# An antibody Fv against a Fusobacterium MazG domain protein

The starting design is an antibody Fv whose VH and VL loops sit against a largely helical surface of a MazG nucleotide pyrophosphohydrolase domain-containing protein from Fusobacterium.

Target: MIKYNSDIEILLNNQSSEVNKTIVIEELSELQKEICKDLRGYYRREEIKEEMADVYICLQLLKEIYNFSDEELEKMYRRKMIRNIQRIKEG

Starting design: VH: EVQLQQSGAELVKPGASVKLSCKASGYTFTSHDMHWVKQRPGRGLEWIGRIYPGIELTKYNLKFKSKATLTVDKPSSTAYMQLSSLTSEDSAVYYCARSGGSGLRGILYWGQGTTLTVSS VL: QAVVTQESALTTSPGETVTLTCRSSTGAVRYDNHANWVQEKPRHLFTGLIGGTRNRVPGVPARFSGSLIGNKAALTITGAQTEDEAIYFCALRYDTDWVFGGGTKLTVL

The predicted pose of the binder on its target:
Amino acid sequence: MIKYNSDIEILLNNQSSEVNKTIVIEELSELQKEICKDLRGYYRREEIKEEMADVYICLQLLKEIYNFSDEELEKMYRRKMIRNIQRIKEG
Amino acid sequence: EVQLQQSGAELVKPGASVKLSCKASGYTFTSHDMHWVKQRPGRGLEWIGRIYPGIELTKYNLKFKSKATLTVDKPSSTAYMQLSSLTSEDSAVYYCARSGGSGLRGILYWGQGTTLTVSS
Amino acid sequence: QAVVTQESALTTSPGETVTLTCRSSTGAVRYDNHANWVQEKPRHLFTGLIGGTRNRVPGVPARFSGSLIGNKAALTITGAQTEDEAIYFCALRYDTDWVFGGGTKLTVL
Repeated sequence: MIKYNSDIEILLNNQSSEVNKTIVIEELSELQKEICKDLRGYYRREEIKEEMADVYICLQLLKEIYNFSDEELEKMYRRKMIRNIQRIKEG
Repeated sequence: EVQLQQSGAELVKPGASVKLSCKASGYTFTSHDMHWVKQRPGRGLEWIGRIYPGIELTKYNLKFKSKATLTVDKPSSTAYMQLSSLTSEDSAVYYCARSGGSGLRGILYWGQGTTLTVSS
Repeated sequence: QAVVTQESALTTSPGETVTLTCRSSTGAVRYDNHANWVQEKPRHLFTGLIGGTRNRVPGVPARFSGSLIGNKAALTITGAQTEDEAIYFCALRYDTDWVFGGGTKLTVL
């Protein structure tokens, strides 16, 4: 999982959960846009890196907004990874 | 172990100012919000505000914005609250309290409190 | 301004399960109100129990649990002990501010 950066507290404590969730929606859309450009042949390495960093921050925001522990997210991640691997094996 | 050691009791006259201190140890002082809370007998707890020491960013309850000023001294890991223009309504026990941190949203690690008595 | 309301007092016995509640004047208590619970014992001894609605502070006994029940936040003590006699406060976050409840005096007889 992404290492906790305590500066996330600044975003969490100075903006409402509604504002932070709106930012998350925006940043997810920006990463989606860059992947779509790449699939059309317009690869932009630096922009993808920037949007990936923004999404990492967003996931940490969501974890804290929804009160998930690292333990319960790690457990779900492992379960989902097993399921994805199984789907590849089957075909 | 998180420890918050607060300054001793204060007896002050109306109209004066006082500066209360809260010495933190056992964690990275600059990485957690420090809150201040007022307790009057029979009146429960009131949130005064908080400061994030790393960038000294403050947020105040509107009721206390012209009463309280929150500061820190990072080298000594000490938070301060100054209360101005004191009246009898400011007589209370005042706590500093640290946020719980990741996965523990809330005000969860408390100092022992400082009693302030405003008396003519 | 939002008002957070708790039972003024509750009485229980050792071994019993007791639930303390935390109500918001603005509506149902939600996950993003980040309900948190603290215990006050004599001589102003405050101990954080629960943060983020349901997550126990390290070192807090497992008999303490937090949840949302109906429209309220709840602190449940499963198998109360005599040392649990204390005043319990909840706090709720609204946007970027915190509001405390009035506190519940729990008596264990």

Numbering runs sequentially along each chain, and binder residues carry the label VH or VL. VH covers the target helix from S6 to N14 and reaches target K63 and E64 with CDR-H3. VL meets the target between L12 and K21 and from I65 to N67.

All structures and binding effects here are inferred by computation, not observed in experiments. Each step applies one or more swaps to the running best, initially the starting design.

## The VH loops and their VL neighbours

Step 1. If VH D33N were the only difference from the running best, would binding remain the same?

Prediction: Yes, about the same. Asparagine removes a negative charge near target E9, but this position and VL R93 both lose hydrogen bonds to target N13. The effects may cancel, and the swap is not kept.

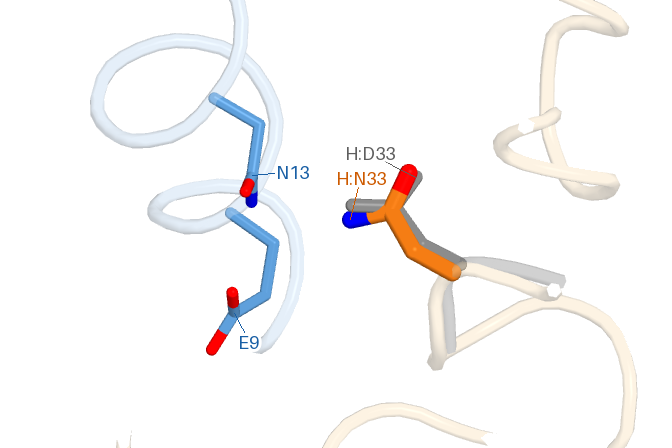
VH D33N beside target E9 and N13, with the old side chain gray, the new one orange and target residues blue. In every panel, a dashed line is a polar contact in that particular model; the text counts only contacts that most of the models share.

Step 2. Could VH S31A/VL Y31W cost the binder some of its grip?

Prediction: Yes, the grip loosens. Alanine gives up the hydrogen bond to target S6. Tryptophan stays against target N67 but loses tyrosine's bond to K21 and its packing against I65 and Y66. New contacts, including a salt bridge from VL D32 to target K21, apparently cannot compensate. Both swaps are dropped.

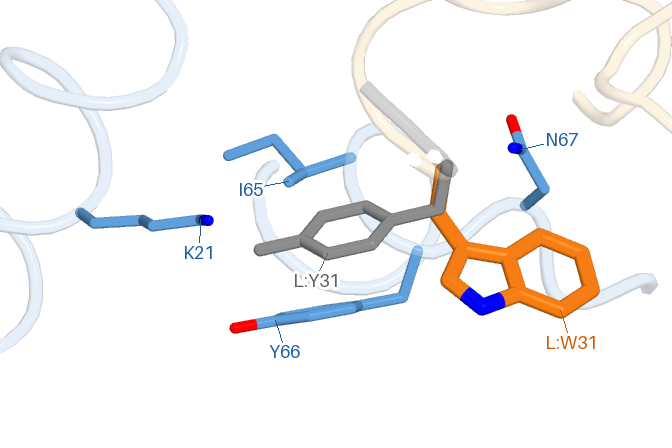
VL Y31W with target K21, I65, Y66 and N67.

Step 3. Does VH S102L/VL N55R leave the target bound more firmly than the running best does?

Prediction: No, less firmly. Leucine trades serine's hydrogen bonds to target K63 and E64 for packing around N5, I8, E9 and E64. Arginine trades a bond to the target N67 backbone for a salt bridge with E72. Either exchange could be responsible, and neither is kept.

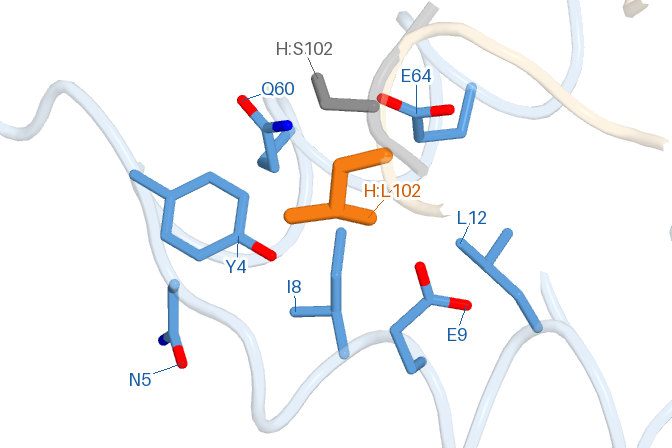
VH S102L among target Y4, N5, I8, E9 and E64.

Step 4. With VL Y31L as the only change, would binding hold steady?

Prediction: No, it would decrease. Leucine rests against target N67 but loses the contacts with K21, I65 and Y66, as tryptophan does. This patch seems to suit tyrosine's pairing of a ring and a hydroxyl, so tyrosine stays.

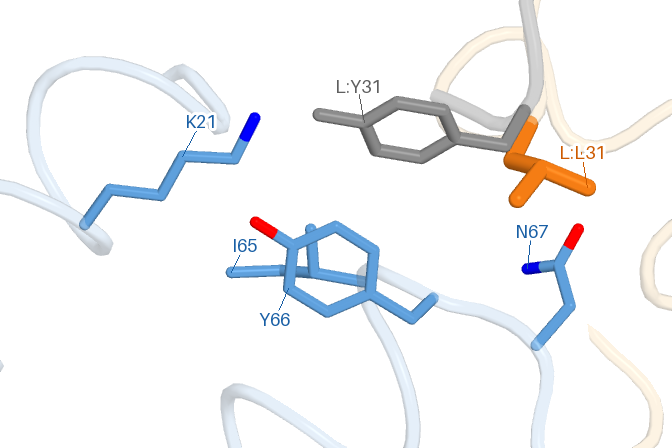
VL Y31L with target K21, I65, Y66 and N67.

Step 5. Could VL R93H loosen the binder's hold?

Prediction: No, the hold stays much as before. The shorter histidine loses arginine's hydrogen bonds to target L12, N13 and Q15. Contacts shift elsewhere, and new bonds from VH to target E9 and D70 may offset the losses. The swap is not adopted.

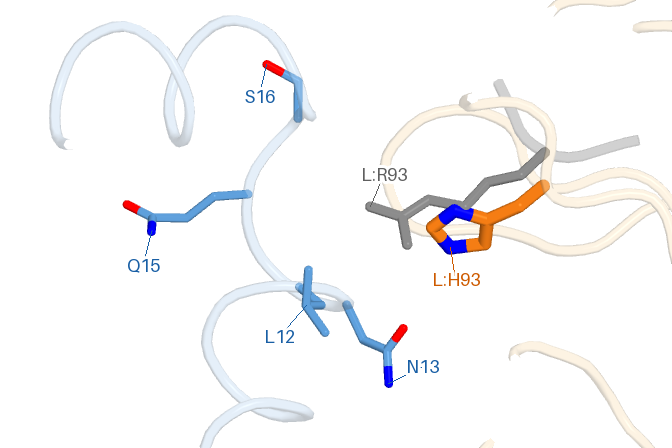
VL R93H near target L12, N13, Q15 and S16.

## CDR-H3 and the flanking loops

Step 6. Is the target held more firmly after VH G103T/VL D32Y?

Prediction: No, far less firmly. Beforehand, the VH G103 backbone bonds to target E64, and VL D32 bonds to target S17. The variant cannot be placed reliably, so its contacts are unknown. Either larger side chain might crowd the interface, and both are discarded.

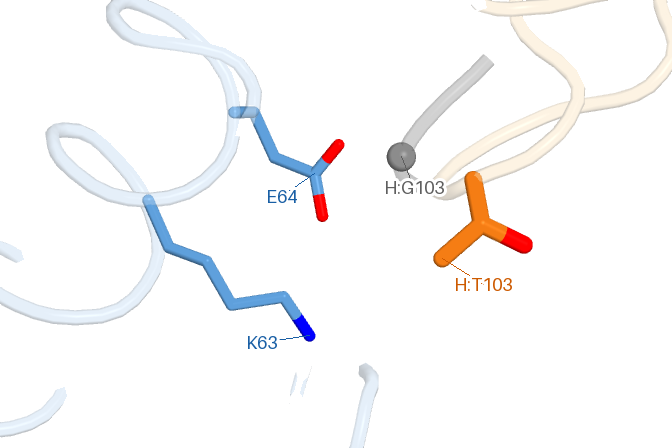
VH G103T beside target K63 and E64.

Step 7. If only VH S102G/VL D32E changed, would binding remain the same?

Prediction: No, it would fall sharply. Glycine removes the serine hydroxyl at a position that bonds to target K63 and E64, while glutamate lengthens the side chain facing target S17. No dependable pose emerges to show which matters more. The running best stands.

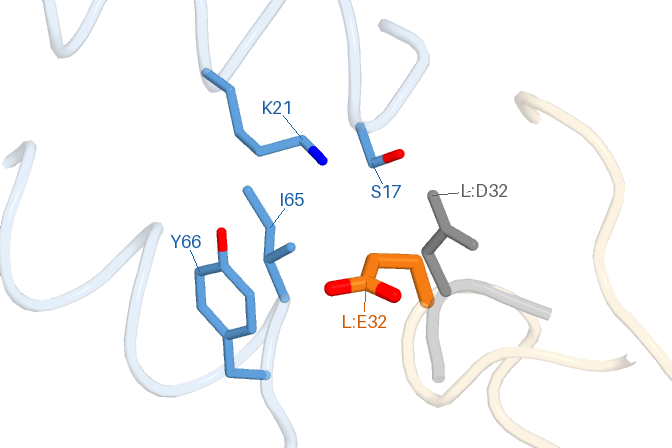
VL D32E, laid onto the earlier design's pose, with target S17, K21, I65 and Y66.

Step 8. Could VH L57F/S102G weaken the grip?

Prediction: Yes, greatly. Phenylalanine adds bulk where leucine lies against target N14, and the binding geometry is again uncertain. All the variants replacing VH S102 fare worse, suggesting that its hydrogen bonds matter, though each carries another swap. This pair is dropped.

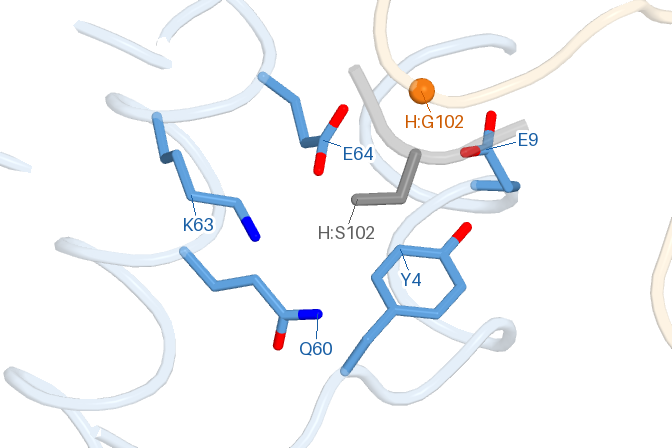
VH S102G with target Y4, K63 and E64.

## CDR-H1, CDR-H2 and the patch around target N67

Step 9. Would you expect VH R50G/Y52R to secure the target more firmly?

Prediction: No, less firmly. VH R50 bonds to target N13 and N14, while VH Y52 bonds to target S6 and D7 and lies across E9 and I10. Replacing both plausibly unsettles the hold on this helix, but no trustworthy pose confirms it. Neither swap is retained.

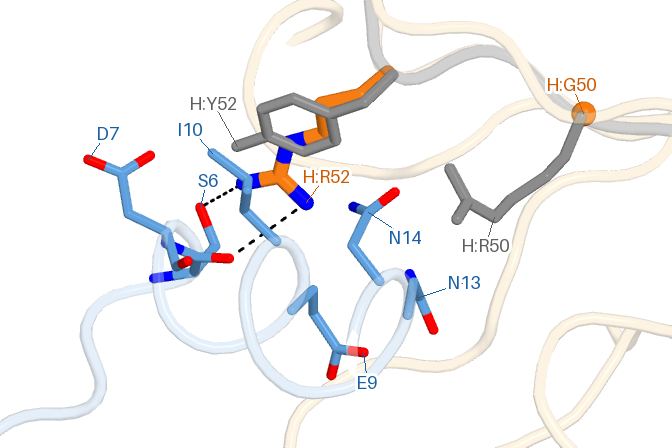
VH R50G/Y52R along target S6, D7, E9, I10, N13 and N14.

Step 10. Would binding be unchanged with VH H32Y alone?

Prediction: Yes, roughly unchanged. Neither histidine nor tyrosine makes lasting contact with the target here, which probably explains the indifference. Histidine stays.

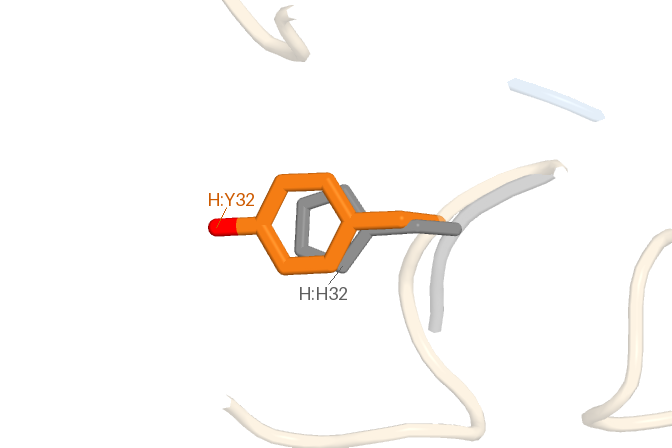
VH H32Y, with no target residue near enough to draw.

Step 11. Could VH D33N/VL N55H cost the binder some grip?

Prediction: No, the grip tightens. Asparagine again removes the charge near target E9 at the expense of bonds to N13, and histidine preserves the bond to the target N67 backbone. Since VH D33N alone changes little, VL N55H seems to contribute, by itself or in combination, although the contacts do not show how. Both swaps enter the running best.

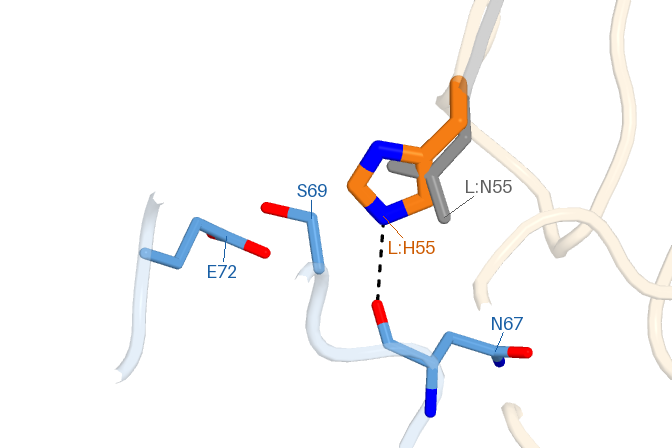
VL N55H near target N67, S69 and E72.

Step 12. Does VH I55L/VL H34L bind the target more firmly than the new running best?

Prediction: No, far less firmly. VH I55 rests on target I10, while VL H34 touches target I65 and hydrogen-bonds to N67. A leucine side chain cannot supply that bond, but with paired swaps and no reliable pose the cause remains open. Both are set aside.

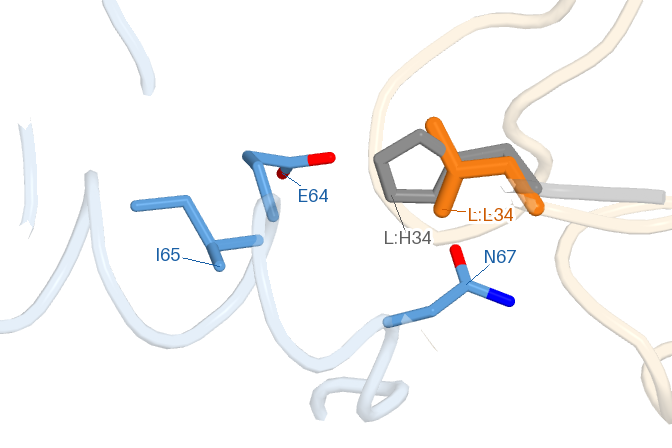
VL H34L with target E64, I65 and N67.

Step 13. If VH R50K/Y52L were the only difference, would binding stay level?

Prediction: No, it would drop steeply. Lysine still reaches target N13 but loses N14. Leucine touches target E9 but gives up tyrosine's bonds to S6 and D7 and its packing against I10. Preserving charge and hydrophobic character appears insufficient, and the pair is rejected.

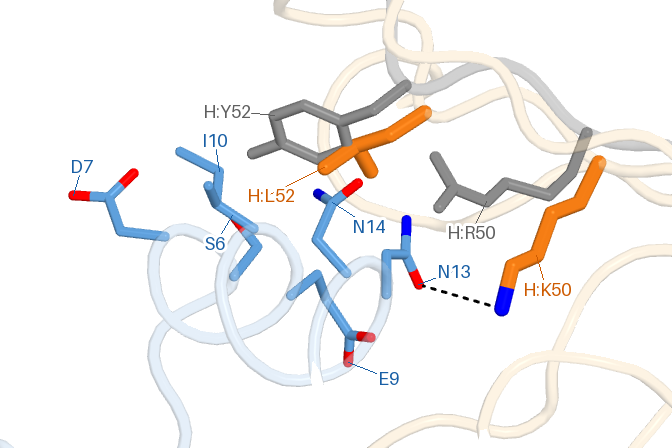
VH R50K/Y52L along target S6, D7, E9, I10, N13 and N14.

## CDR-L3 and the helix around target N13

Step 14. Might VL R93K slacken the hold on the target?

Prediction: No, the hold tightens. Lysine keeps the bond to the target L12 backbone and exchanges the one to Q15 for one to N13. VL R54 also gains a bond to the target N67 backbone, and VL D95 settles against target S16. A slimmer, flexible cation may seat VL better than arginine or histidine does. The swap is carried forward.

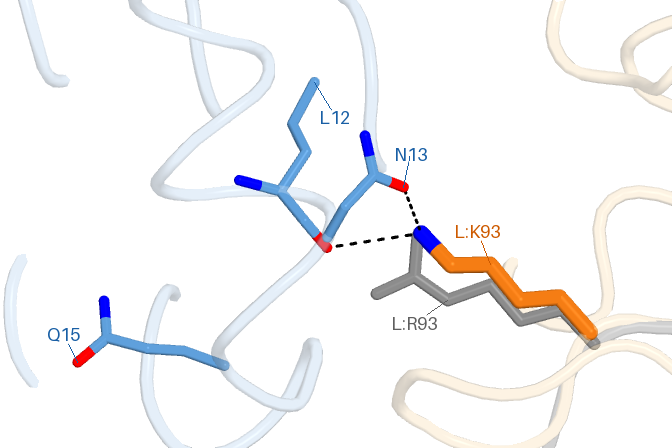
VL R93K with target L12, N13 and Q15.

Step 15. Does VH R50L/I55K leave the target more firmly bound?

Prediction: Yes, more firmly. Lysine still lies against target I10 and adds a salt bridge to D7, using both its hydrocarbon stem and its charged tip. Leucine gives up arginine's hydrogen bonds and rests on target N13, while VH N33 gains bonds to target E9 and N13. These gains seem to outweigh bonds lost elsewhere, though neither swap can take sole credit. Both join the running best.

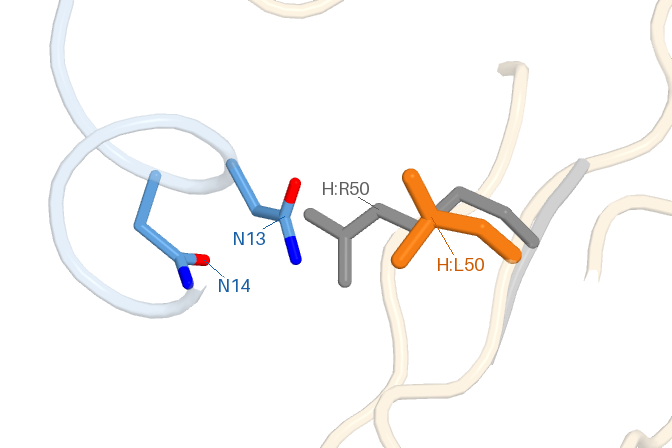
VH R50L beside target N13 and N14.

Step 16. With VL Y94D as the sole change, would binding remain the same?

Prediction: Yes, about the same. Neither side chain steadily engages the target, and losing the contact between VL D95 and target S16 seems to cost little. The swap is not kept.

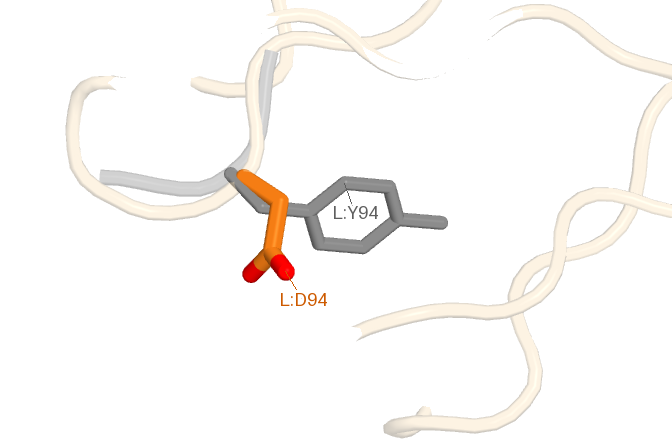
VL Y94D, with no target residue close enough to show.

## The whole interface

The overall best design comes from step 15 and carries VH D33N/R50L/I55K and VL N55H/R93K. It is predicted to bind far better than the starting design, with a confidently modelled interface.

Final design: VH: EVQLQQSGAELVKPGASVKLSCKASGYTFTSHNMHWVKQRPGRGLEWIGLIYPGKELTKYNLKFKSKATLTVDKPSSTAYMQLSSLTSEDSAVYYCARSGGSGLRGILYWGQGTTLTVSS VL: QAVVTQESALTTSPGETVTLTCRSSTGAVRYDNHANWVQEKPRHLFTGLIGGTRHRVPGVPARFSGSLIGNKAALTITGAQTEDEAIYFCALKYDTDWVFGGGTKLTVL

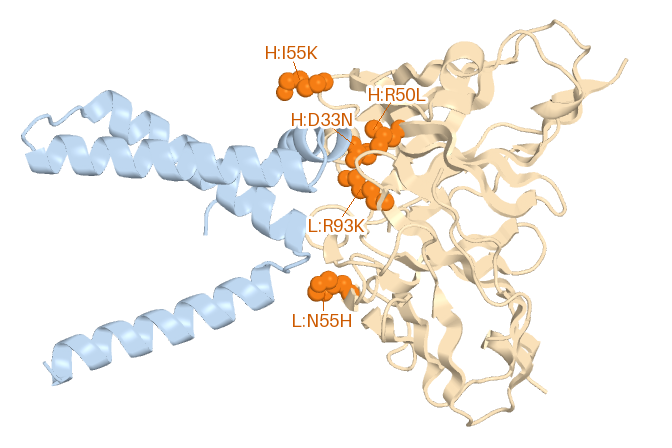
The final complex, with the target pale blue, the binder pale orange and side chains that differ from the start as orange spheres.

## What this target wants from a binder

Along the target helix from S6 to N14, the predictions favor a ring with a hydroxyl at VH Y52 and charges that complement the acidic surface: VH K55 meets target D7, and VH R105 bridges target E9 and E64. Neutral, polar VH N33 and hydrophobic VH L50 suit the area around target N13, at least in combination. Since VH R50 proves replaceable, losing VH Y52 is the likelier problem in steps 9 and 13.

Around target K63 to N67, they favor small residues at VH S102 and G103 and hydrogen-bonding rings at VL Y31, H34 and H55. Lysine is preferred at VL 93, beside the target L12 backbone, and the short VL D32 remains against target S17.

The predictions argue against replacing VL Y31 with a plain hydrophobic side chain. More tentatively, since the evidence comes from paired swaps, they discourage adding bulk at VH G103 or VL D32 and removing the hydrogen-bonding groups of VH Y52, VH S102 or VL H34.